How does a protein grip a surface where acidic side chains are mixed with greasy ones? Covering the greasy parts is favorable, but burying a charge without a partner is costly. That is the problem posed by this site on a bacterial type II toxin of the PemK/MazF family.

Target: MAVKANPQPGDVILVEFPFSDVEGSKQRPAVVVSASSYPDCENEVIVLMITSQIQRAVCETDCQLWDWREAGLTTPSAVRCRPATIRMERVKSILGRLSEPDWQAVRECLRRAFGI

Starting nanobody: QVKLEESGGGLVQAGRSLRLSCAASEHIASLYMMGWFRQAPGKERESVAVIVNTVGLISYADSVKGRFTISRDNAKKTLYLQMNSLKPEDTAVYYCAAQRRPWGYLSSWGQGTQVTVSS

Predicted starting complex, target first:
């Protein structure tokens, strides 16, 4: 049973949803992009969802992960810049964290997506 | 698309060294990220060593840390992988990859070079 320390920016987590998604799974990997103190207010984190369907991750703000295995993922994966706010109780586990190069790339994708 | 061409693969005995080269069609400084991947038969392609060219950030797979070194020569538009203390489990096709921008769903890949490490 994971007694969660708050997931940190760059952590790859497993998020549980109340019903199946289009990939037929109630659990999806995601990367935490909110700051370390973000959960202090409402016990939430902001995440970007991770997909193994890399052929569908075709937007210019999508980010293919180079070091997916070291991030705790089992197959080639991409981060889709689709921010979502997730309640902490939906965080099932921490799978790993992005490599420094992949985290850098995700941060640049966020800047591009938000126009900053 | 950046054109990438690997060379330097071959058959070597365990414990020996090889140096792989990857020639790029354009200046490496204009590329955001480059790296080396490998794929053994029946396995997924995995990263081996990655460099973020803009800041010089380098990352290695745990299985190769301390044995492999990524480096570059900007004047020659070439990325290198120095592979020391080779083991049979390093046997794979090695690919050079590059990505011009941090975002995007596709990277440019070379055709690969075979490295075979005998016991």
């Amino acid at each position: 049973m994971a007694v969660k320390a708050n997931p940190q920016p760059g952590d790859v987590i497993l998020v549980e949803f109340p019903f199946s998604d289009v990939e037929g799974s109630k659990q999806r990997p995601a990367v935490v992009v909110s700051a370390s103190s973000y959960p202090d207010c409402e016990n939430e984190v902001i995440v970007l969802m991770i997909t193994s369907q890399i052929q569908r991750a075709v937007c210019e703000t999508d980010c293919q992960l180079w070091d997916w295995r070291e991030a705790g993922l089992t197959t080639p994966s991409a981060v889709r810049c689709r921010p979502a706010t997730i309640r902490m109780e939906r965080v099932k586990s921490i799978l790993g964290r992005l490599s420094e190069p992949d985290w850098q790339a995700v941060r640049e994708c966020l800047r591009r997506a938000f126009g900053i | 698309q950046v054109k990438l061409e690997e060379s330097g693969g071959g058959l070597v005995q365990a414990g020996r060294s090889l140096r792989l080269s990857c020639a790029a069609s354009e200046h490496i400084a204009s590329l955001y990220m480059m790296g080396w991947f490998r794929q053994a038969p029946g396995k997924e392609r995995e990263s081996v060593a990655v460099i973020v060219n803009t800041v010089g950030l380098i990352s290695y797979a745990d299985s190769v840390k301390g044995r492999f070194t990524i480096s570059r020569d900007n004047a020659k538009k070439t990325l290198y992988l120095q592979m020391n203390s080779l083991k049979p489990e390093d046997t794979a096709v090695y690919y050079c990859a590059a990505q011009r921008r941090p975002w995007g769903y596709l990277s440019s890949w070379g055709q690969g070079t075979q490295v075979t490490v005998s016991s």

The structures and effects described here are model predictions, untested by experiment. Numbering runs sequentially along each chain, without an antibody scheme. Every substitution is in the nanobody, and each round is compared with the working design, the best so far.

## Round 1

Which way does predicted binding move with Y32S, S59G, W103E and Y105R?

Result: Sharply downward. The variant has no reliable placement. In CDR3, W103 lay against target E60 and R112, and Y105 against target V58. Replacing both rings with charges may sacrifice packing, though the other changes could contribute.

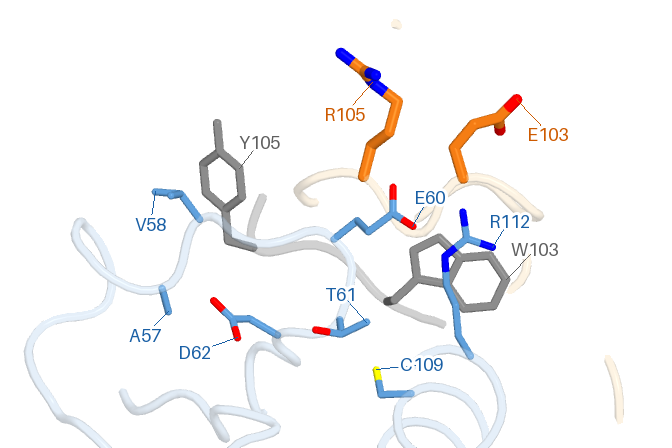
Y105R and W103E on the earlier pose near target V58, E60 and R112, with old side chains gray, new ones orange and target residues blue. The close-ups each come from a single predicted structure, whose polar contacts are dashed; the text follows the consensus of the predictions, so the two can differ.

## Round 2

Are L57F, W103Y, G104E and Y105R good or bad for predicted binding?

Result: Very bad, with no dependable pose. The backbone of G104 hydrogen-bonded to target D62, so a glutamate here plausibly brings like charges together.

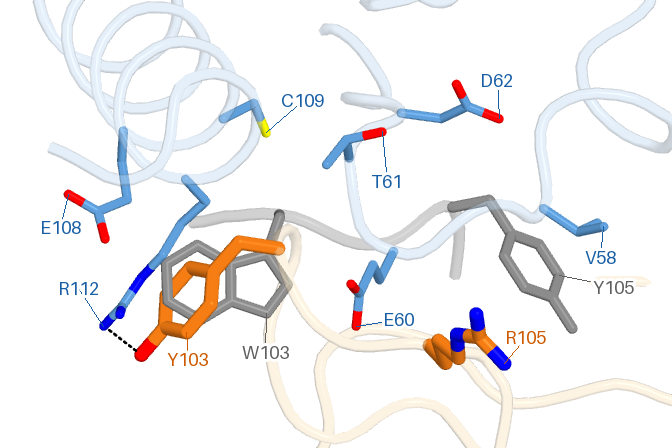
W103Y and Y105R near target V58, E60 and R112.

## Round 3

Do M33R and G104L loosen the predicted hold?

Result: No, it becomes much firmer, and this is now the working design. In CDR1, M33 simply rested on target W66. R33 keeps that contact, hydrogen-bonds to the backbone of target Q64 and forms a salt bridge with target D102. Arginine seems well suited, with a long stem for the ring and a charged tip for the acid.

L104 gives up the backbone bond to target D62 and only grazes target Q64. The pose shifts: binder Y32 gains a hydrogen bond to target E108, while binder E46 loses its salt bridge to target R69. R33 is the likelier contributor, but it is not tested alone.

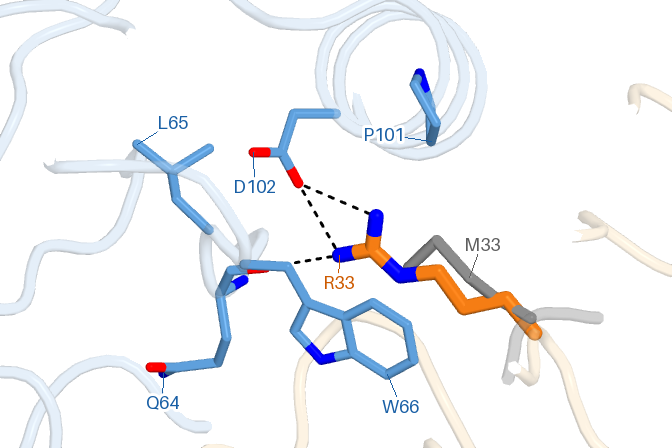
M33R among target Q64, W66 and D102.

## Round 4

What direction does predicted binding take with V50L, A97L, A98G and L104I?

Result: Steeply downward, and no pose is convincing. V50 in CDR2 and A97 in CDR3 both touched target W66. Larger leucines may crowd that ring.

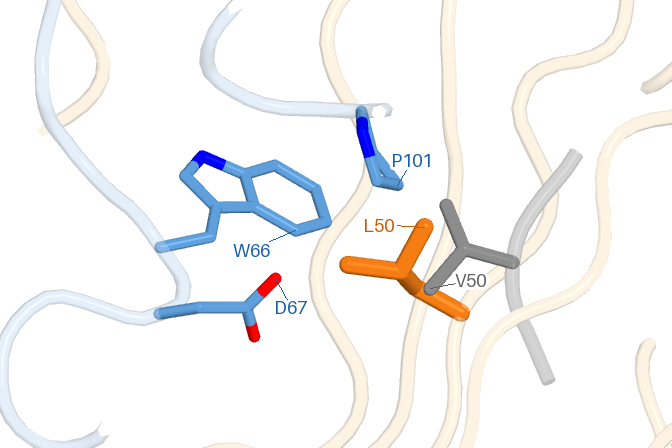
V50L near target W66 and P101.

## Round 5

Good or bad for modelled binding: R33K, G35D, L104Q and Y105H?

Result: Very bad. The model cannot place this variant with confidence. Lysine keeps the charge of R33 but lacks its flat, branched hydrogen-bonding group, and D35 adds an acid where glycine skimmed target W66. Either could be costly.

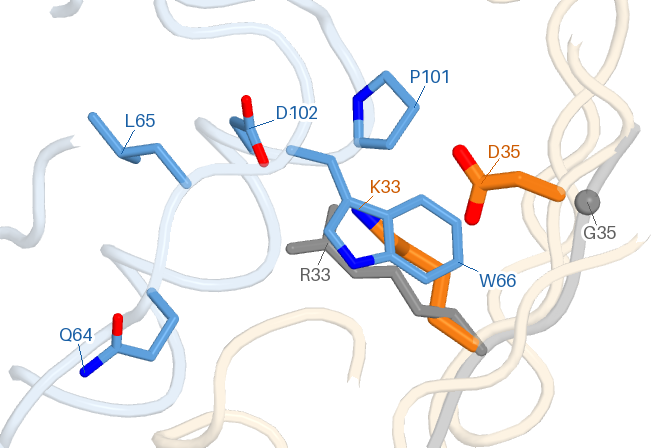
R33K and G35D on the earlier pose near target Q64, W66 and D102.

## Round 6

Do P102R and S107T weaken the predicted grip?

Result: No, it is about the same, and the working design stands. In CDR3, R102 keeps proline's backbone bond to target Q64 and adds a salt bridge to target E108, but sits near the positive target R112. T107 keeps serine's hydrogen bond to target W66 and also leans on the ring. Binder W103 loses contact with target R112, so gains and costs may cancel.

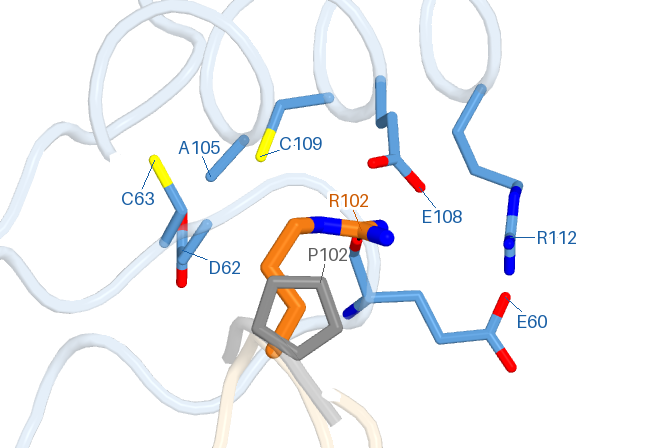
P102R near target E60, E108 and R112.

## Round 7

Where do Y32A, V55I, W103N and Y105F take predicted binding?

Result: Essentially nowhere, so none is kept. A32 loses the hydrogen bond to target E108, and I55 touches target Q104 as valine did. N103 abandons tryptophan's contacts with target V58, C59, E60 and D62, but the pose shifts and F105 covers those same residues. One aromatic ring apparently stands in for another.

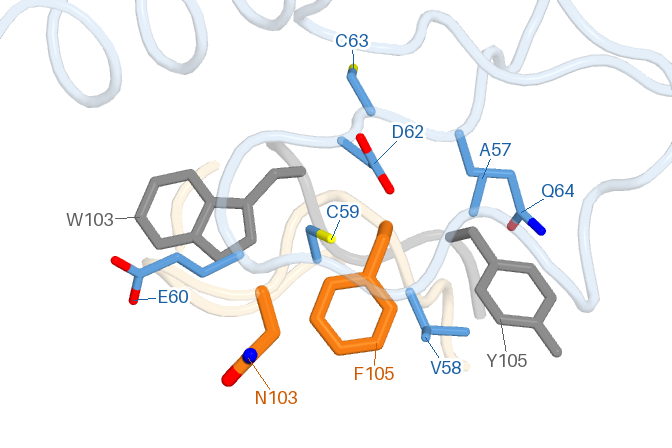
Y105F and W103N near target V58, E60 and D62, with the old binder laid onto the new pose.

## Round 8

Do M34L, V52H, Q99E and S107V help or harm predicted binding?

Result: They harm it greatly, leaving no trustworthy pose. Valine cannot supply the hydrogen bond that S107 made to target W66, and E99 brings a charge to where glutamine touched that ring. Histidine may also fit target P101 less well than V52 did.

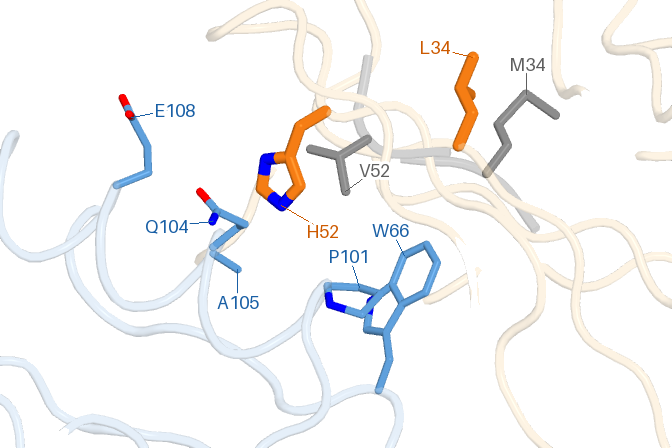
V52H and M34L near target W66 and P101.

## Round 9

Is the predicted hold reduced by L57F, S59G, P102Q and Y105M?

Result: Yes, greatly, and the pose is uncertain. In CDR2, L57 met target E100 and Q104, and S59 met target P101. Enlarging one side chain and removing the other may spoil that fit, though CDR3 changes too.

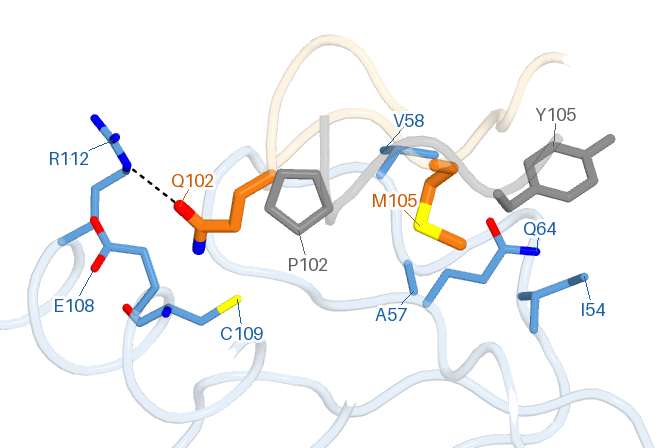
P102Q and Y105M near target I54, Q64 and E108.

## Round 10

Which way do Q99L and P102L push predicted binding?

Result: Far downward. L102 gains contacts with target A105, E108 and C109 but lacks proline's backbone bond to target Q64. L99 hardly reaches target W66, which glutamine lay against. The new greasy contacts seem not to repay those losses.

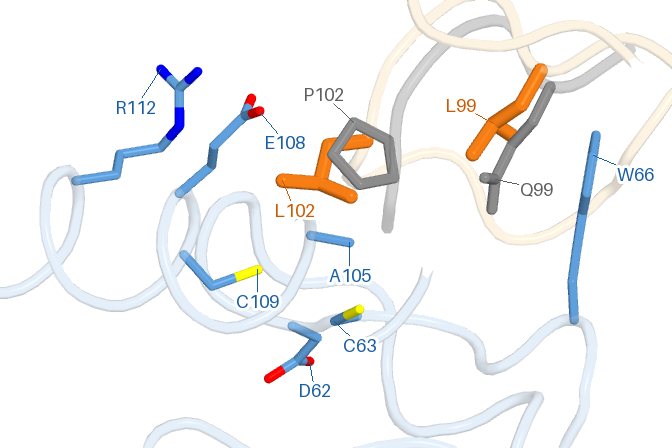
P102L and Q99L near target W66, A105 and C109.

## Round 11

Are R33G, Q99N, P102F and Y105S good or bad in the model?

Result: Very bad, with no settled placement. Glycine removes the side chain that linked position 33 to target Q64, W66 and D102. Serine removes the ring that lay along target I54, Q55 and Q64. Both losses probably matter.

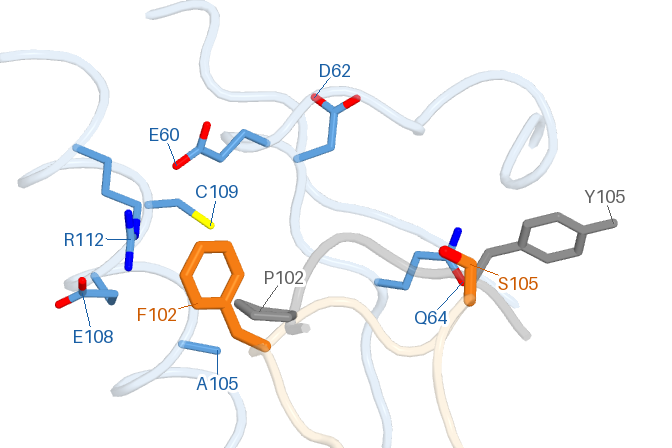
P102F and Y105S near target D62, Q64 and E108.

## Round 12

Do Y32F, R33S, G35Y and P102A slacken the predicted hold?

Result: Yes, severely, and no reliable pose emerges. Serine is presumably too short to reach target D102, and Y35 may crowd target W66. F32 cannot hydrogen-bond to target E108, but round 7 tolerated losing that bond.

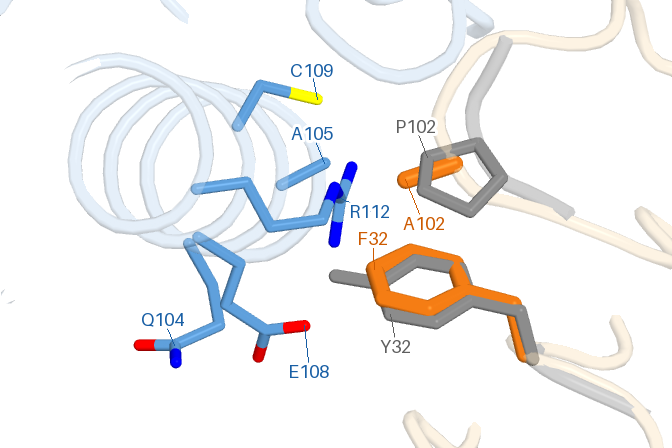
P102A and Y32F on the earlier pose near target A105, E108 and R112.

## Round 13

How does predicted binding respond to Q99N and P102R?

Result: It changes little, and the working design stays. N99 still touches target W66. In a shifted pose, R102 trades the backbone bond to target Q64 for one to target R112 and forms a salt bridge with target E60. Binder L104 takes over the Q64 bond, while binder Y32 and T54 lose hydrogen bonds to target E108. It looks like an even exchange.

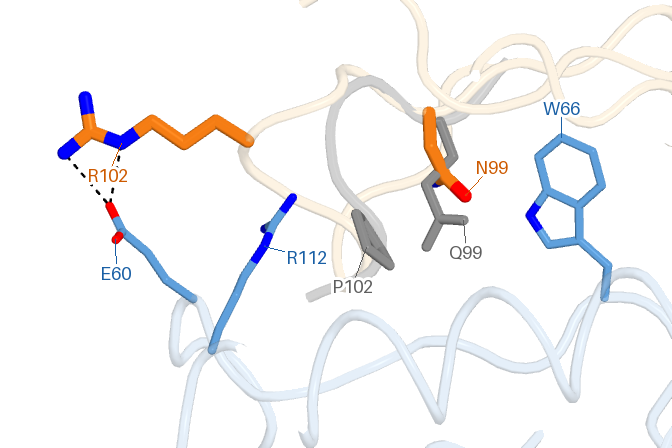
P102R and Q99N near target E60, W66 and R112, with the old binder laid onto the new pose.

## Round 14

Good or bad for predicted binding: V50I and Y105R?

Result: Very bad. I50 keeps valine's contacts with target W66 and P101. R105 leaves target I54, Q55 and Q64 for A57 and V58, finding a backbone hydrogen bond but no salt bridge. Binder Y32 and T54 lose their bonds to target E108, and binder E44 its salt bridge to target R69. An unpaired charge may be a poor exchange for a ring.

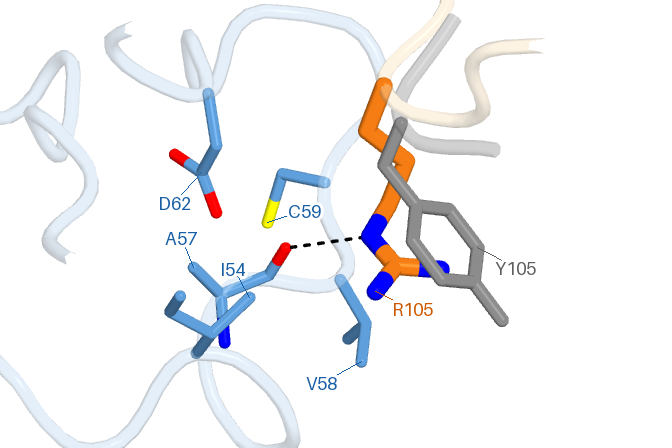
Y105R near target I54, A57 and V58, with the old binder laid onto the new pose.

## Round 15

Do G35V, V50F, L104T and Y105V lessen the modelled grip?

Result: Yes, by a wide margin, without a credible pose. Positions 35 and 50 both adjoined target W66, so added bulk may again leave the ring too little room.

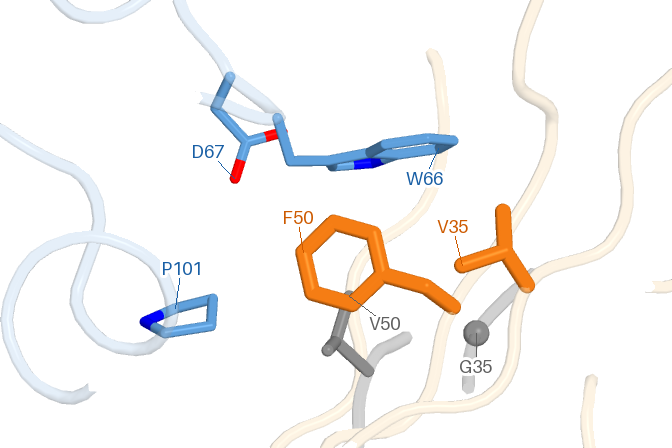
V50F and G35V near target W66 and P101.

## Round 16

In which direction do Y32L, R33K, L57M and Y105F send predicted binding?

Result: Sharply downward, with the placement unresolved. Round 7 tolerated F105 and the loss of Y32, so suspicion falls on M57 or K33. Lysine may be unable to engage target Q64 and D102 together as arginine does.

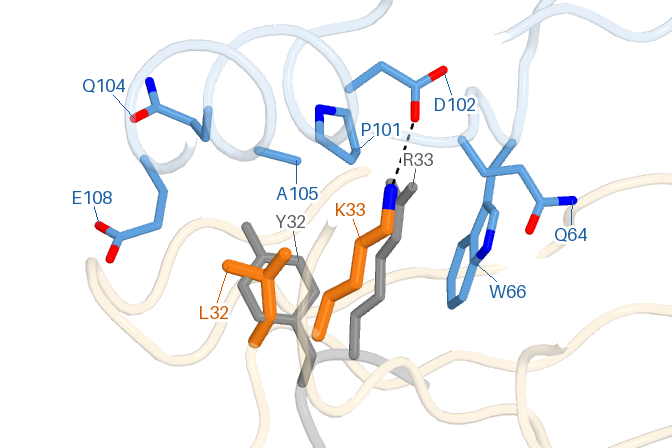
R33K and Y32L near target Q64, D102 and E108.

## Round 17

Are V55H and L57F good or bad for expected binding?

Result: Very bad, and the pose is again doubtful. Both CDR2 residues lay against target Q104. Rigid rings may fit this helix surface less well than branched aliphatic side chains.

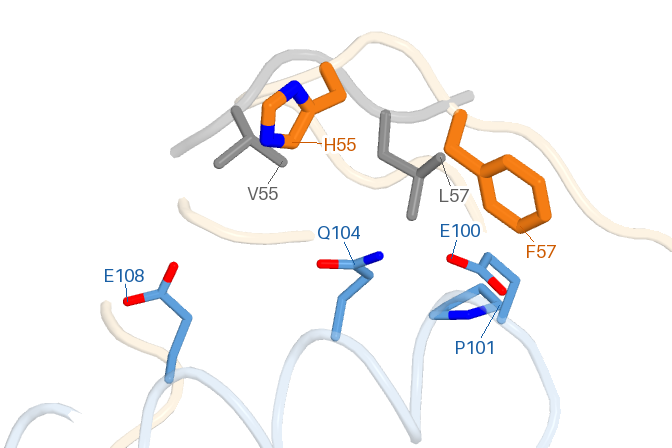
L57F and V55H near target E100 and Q104.

## Round 18

Do Q99N, P102R, L106S and S107T reduce the predicted hold?

Result: No, it becomes firmer, and this becomes the working design. As in round 13, the pose shifts, N99 touches target W66 and R102 pairs with target E60. S106 brushes target Q64, where leucine had no steady contact. T107 keeps the hydrogen bond to target W66, rests against its ring and adds hydrogen bonds to target Q64.

Rounds 6 and 13 tried three of these substitutions in pairs without gain. The benefit may therefore need S106 or the whole combination.

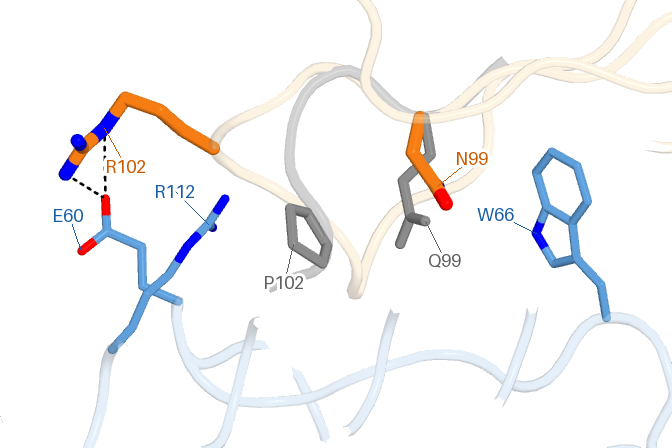
P102R and Q99N near target E60, W66 and R112, with the old binder laid onto the new pose.

## What the target wants

The best design is that of round 18, carrying M33R, Q99N, P102R, G104L, L106S and S107T. It is predicted to bind far better than the starting nanobody, though its modelled interface is only moderately confident.

Final nanobody: QVKLEESGGGLVQAGRSLRLSCAASEHIASLYRMGWFRQAPGKERESVAVIVNTVGLISYADSVKGRFTISRDNAKKTLYLQMNSLKPEDTAVYYCAANRRRWLYSTSWGQGTQVTVSS

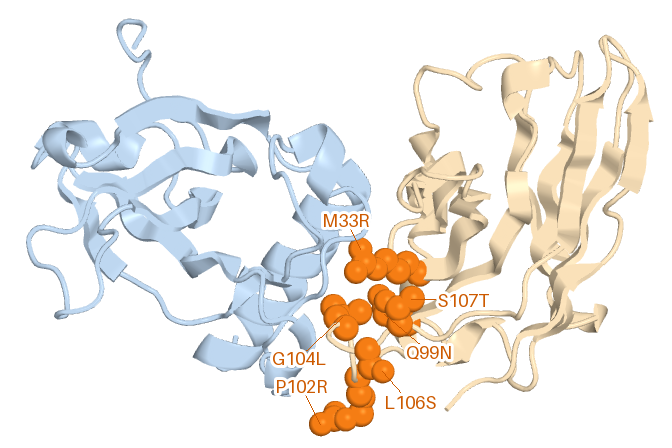
The final complex, with the target pale blue, the binder pale orange and side chains that differ from the start as orange spheres.

The predictions favor a close fit around target W66, supplied by binder R33, F37, V50, A97, N99 and T107, while binder V50, V52, L57 and S59 cover target P101. They favor arginine at 33 to pair with target D102, and a hydroxyl at 107 to hydrogen-bond to target W66. Elsewhere in CDR3, they favor a leucine at 104 against target C63, A105 and C109, and an aromatic ring over the target loop from V58 to D62. Arginine at 102 can pair with target E60, but its pairing brings no predicted gain in round 13.

The predictions discourage replacing R33, enlarging positions 35 or 50, putting a ring at 57, or taking the ring from 105. Each warning comes from substitutions made in groups, so it describes a pattern rather than an isolated effect.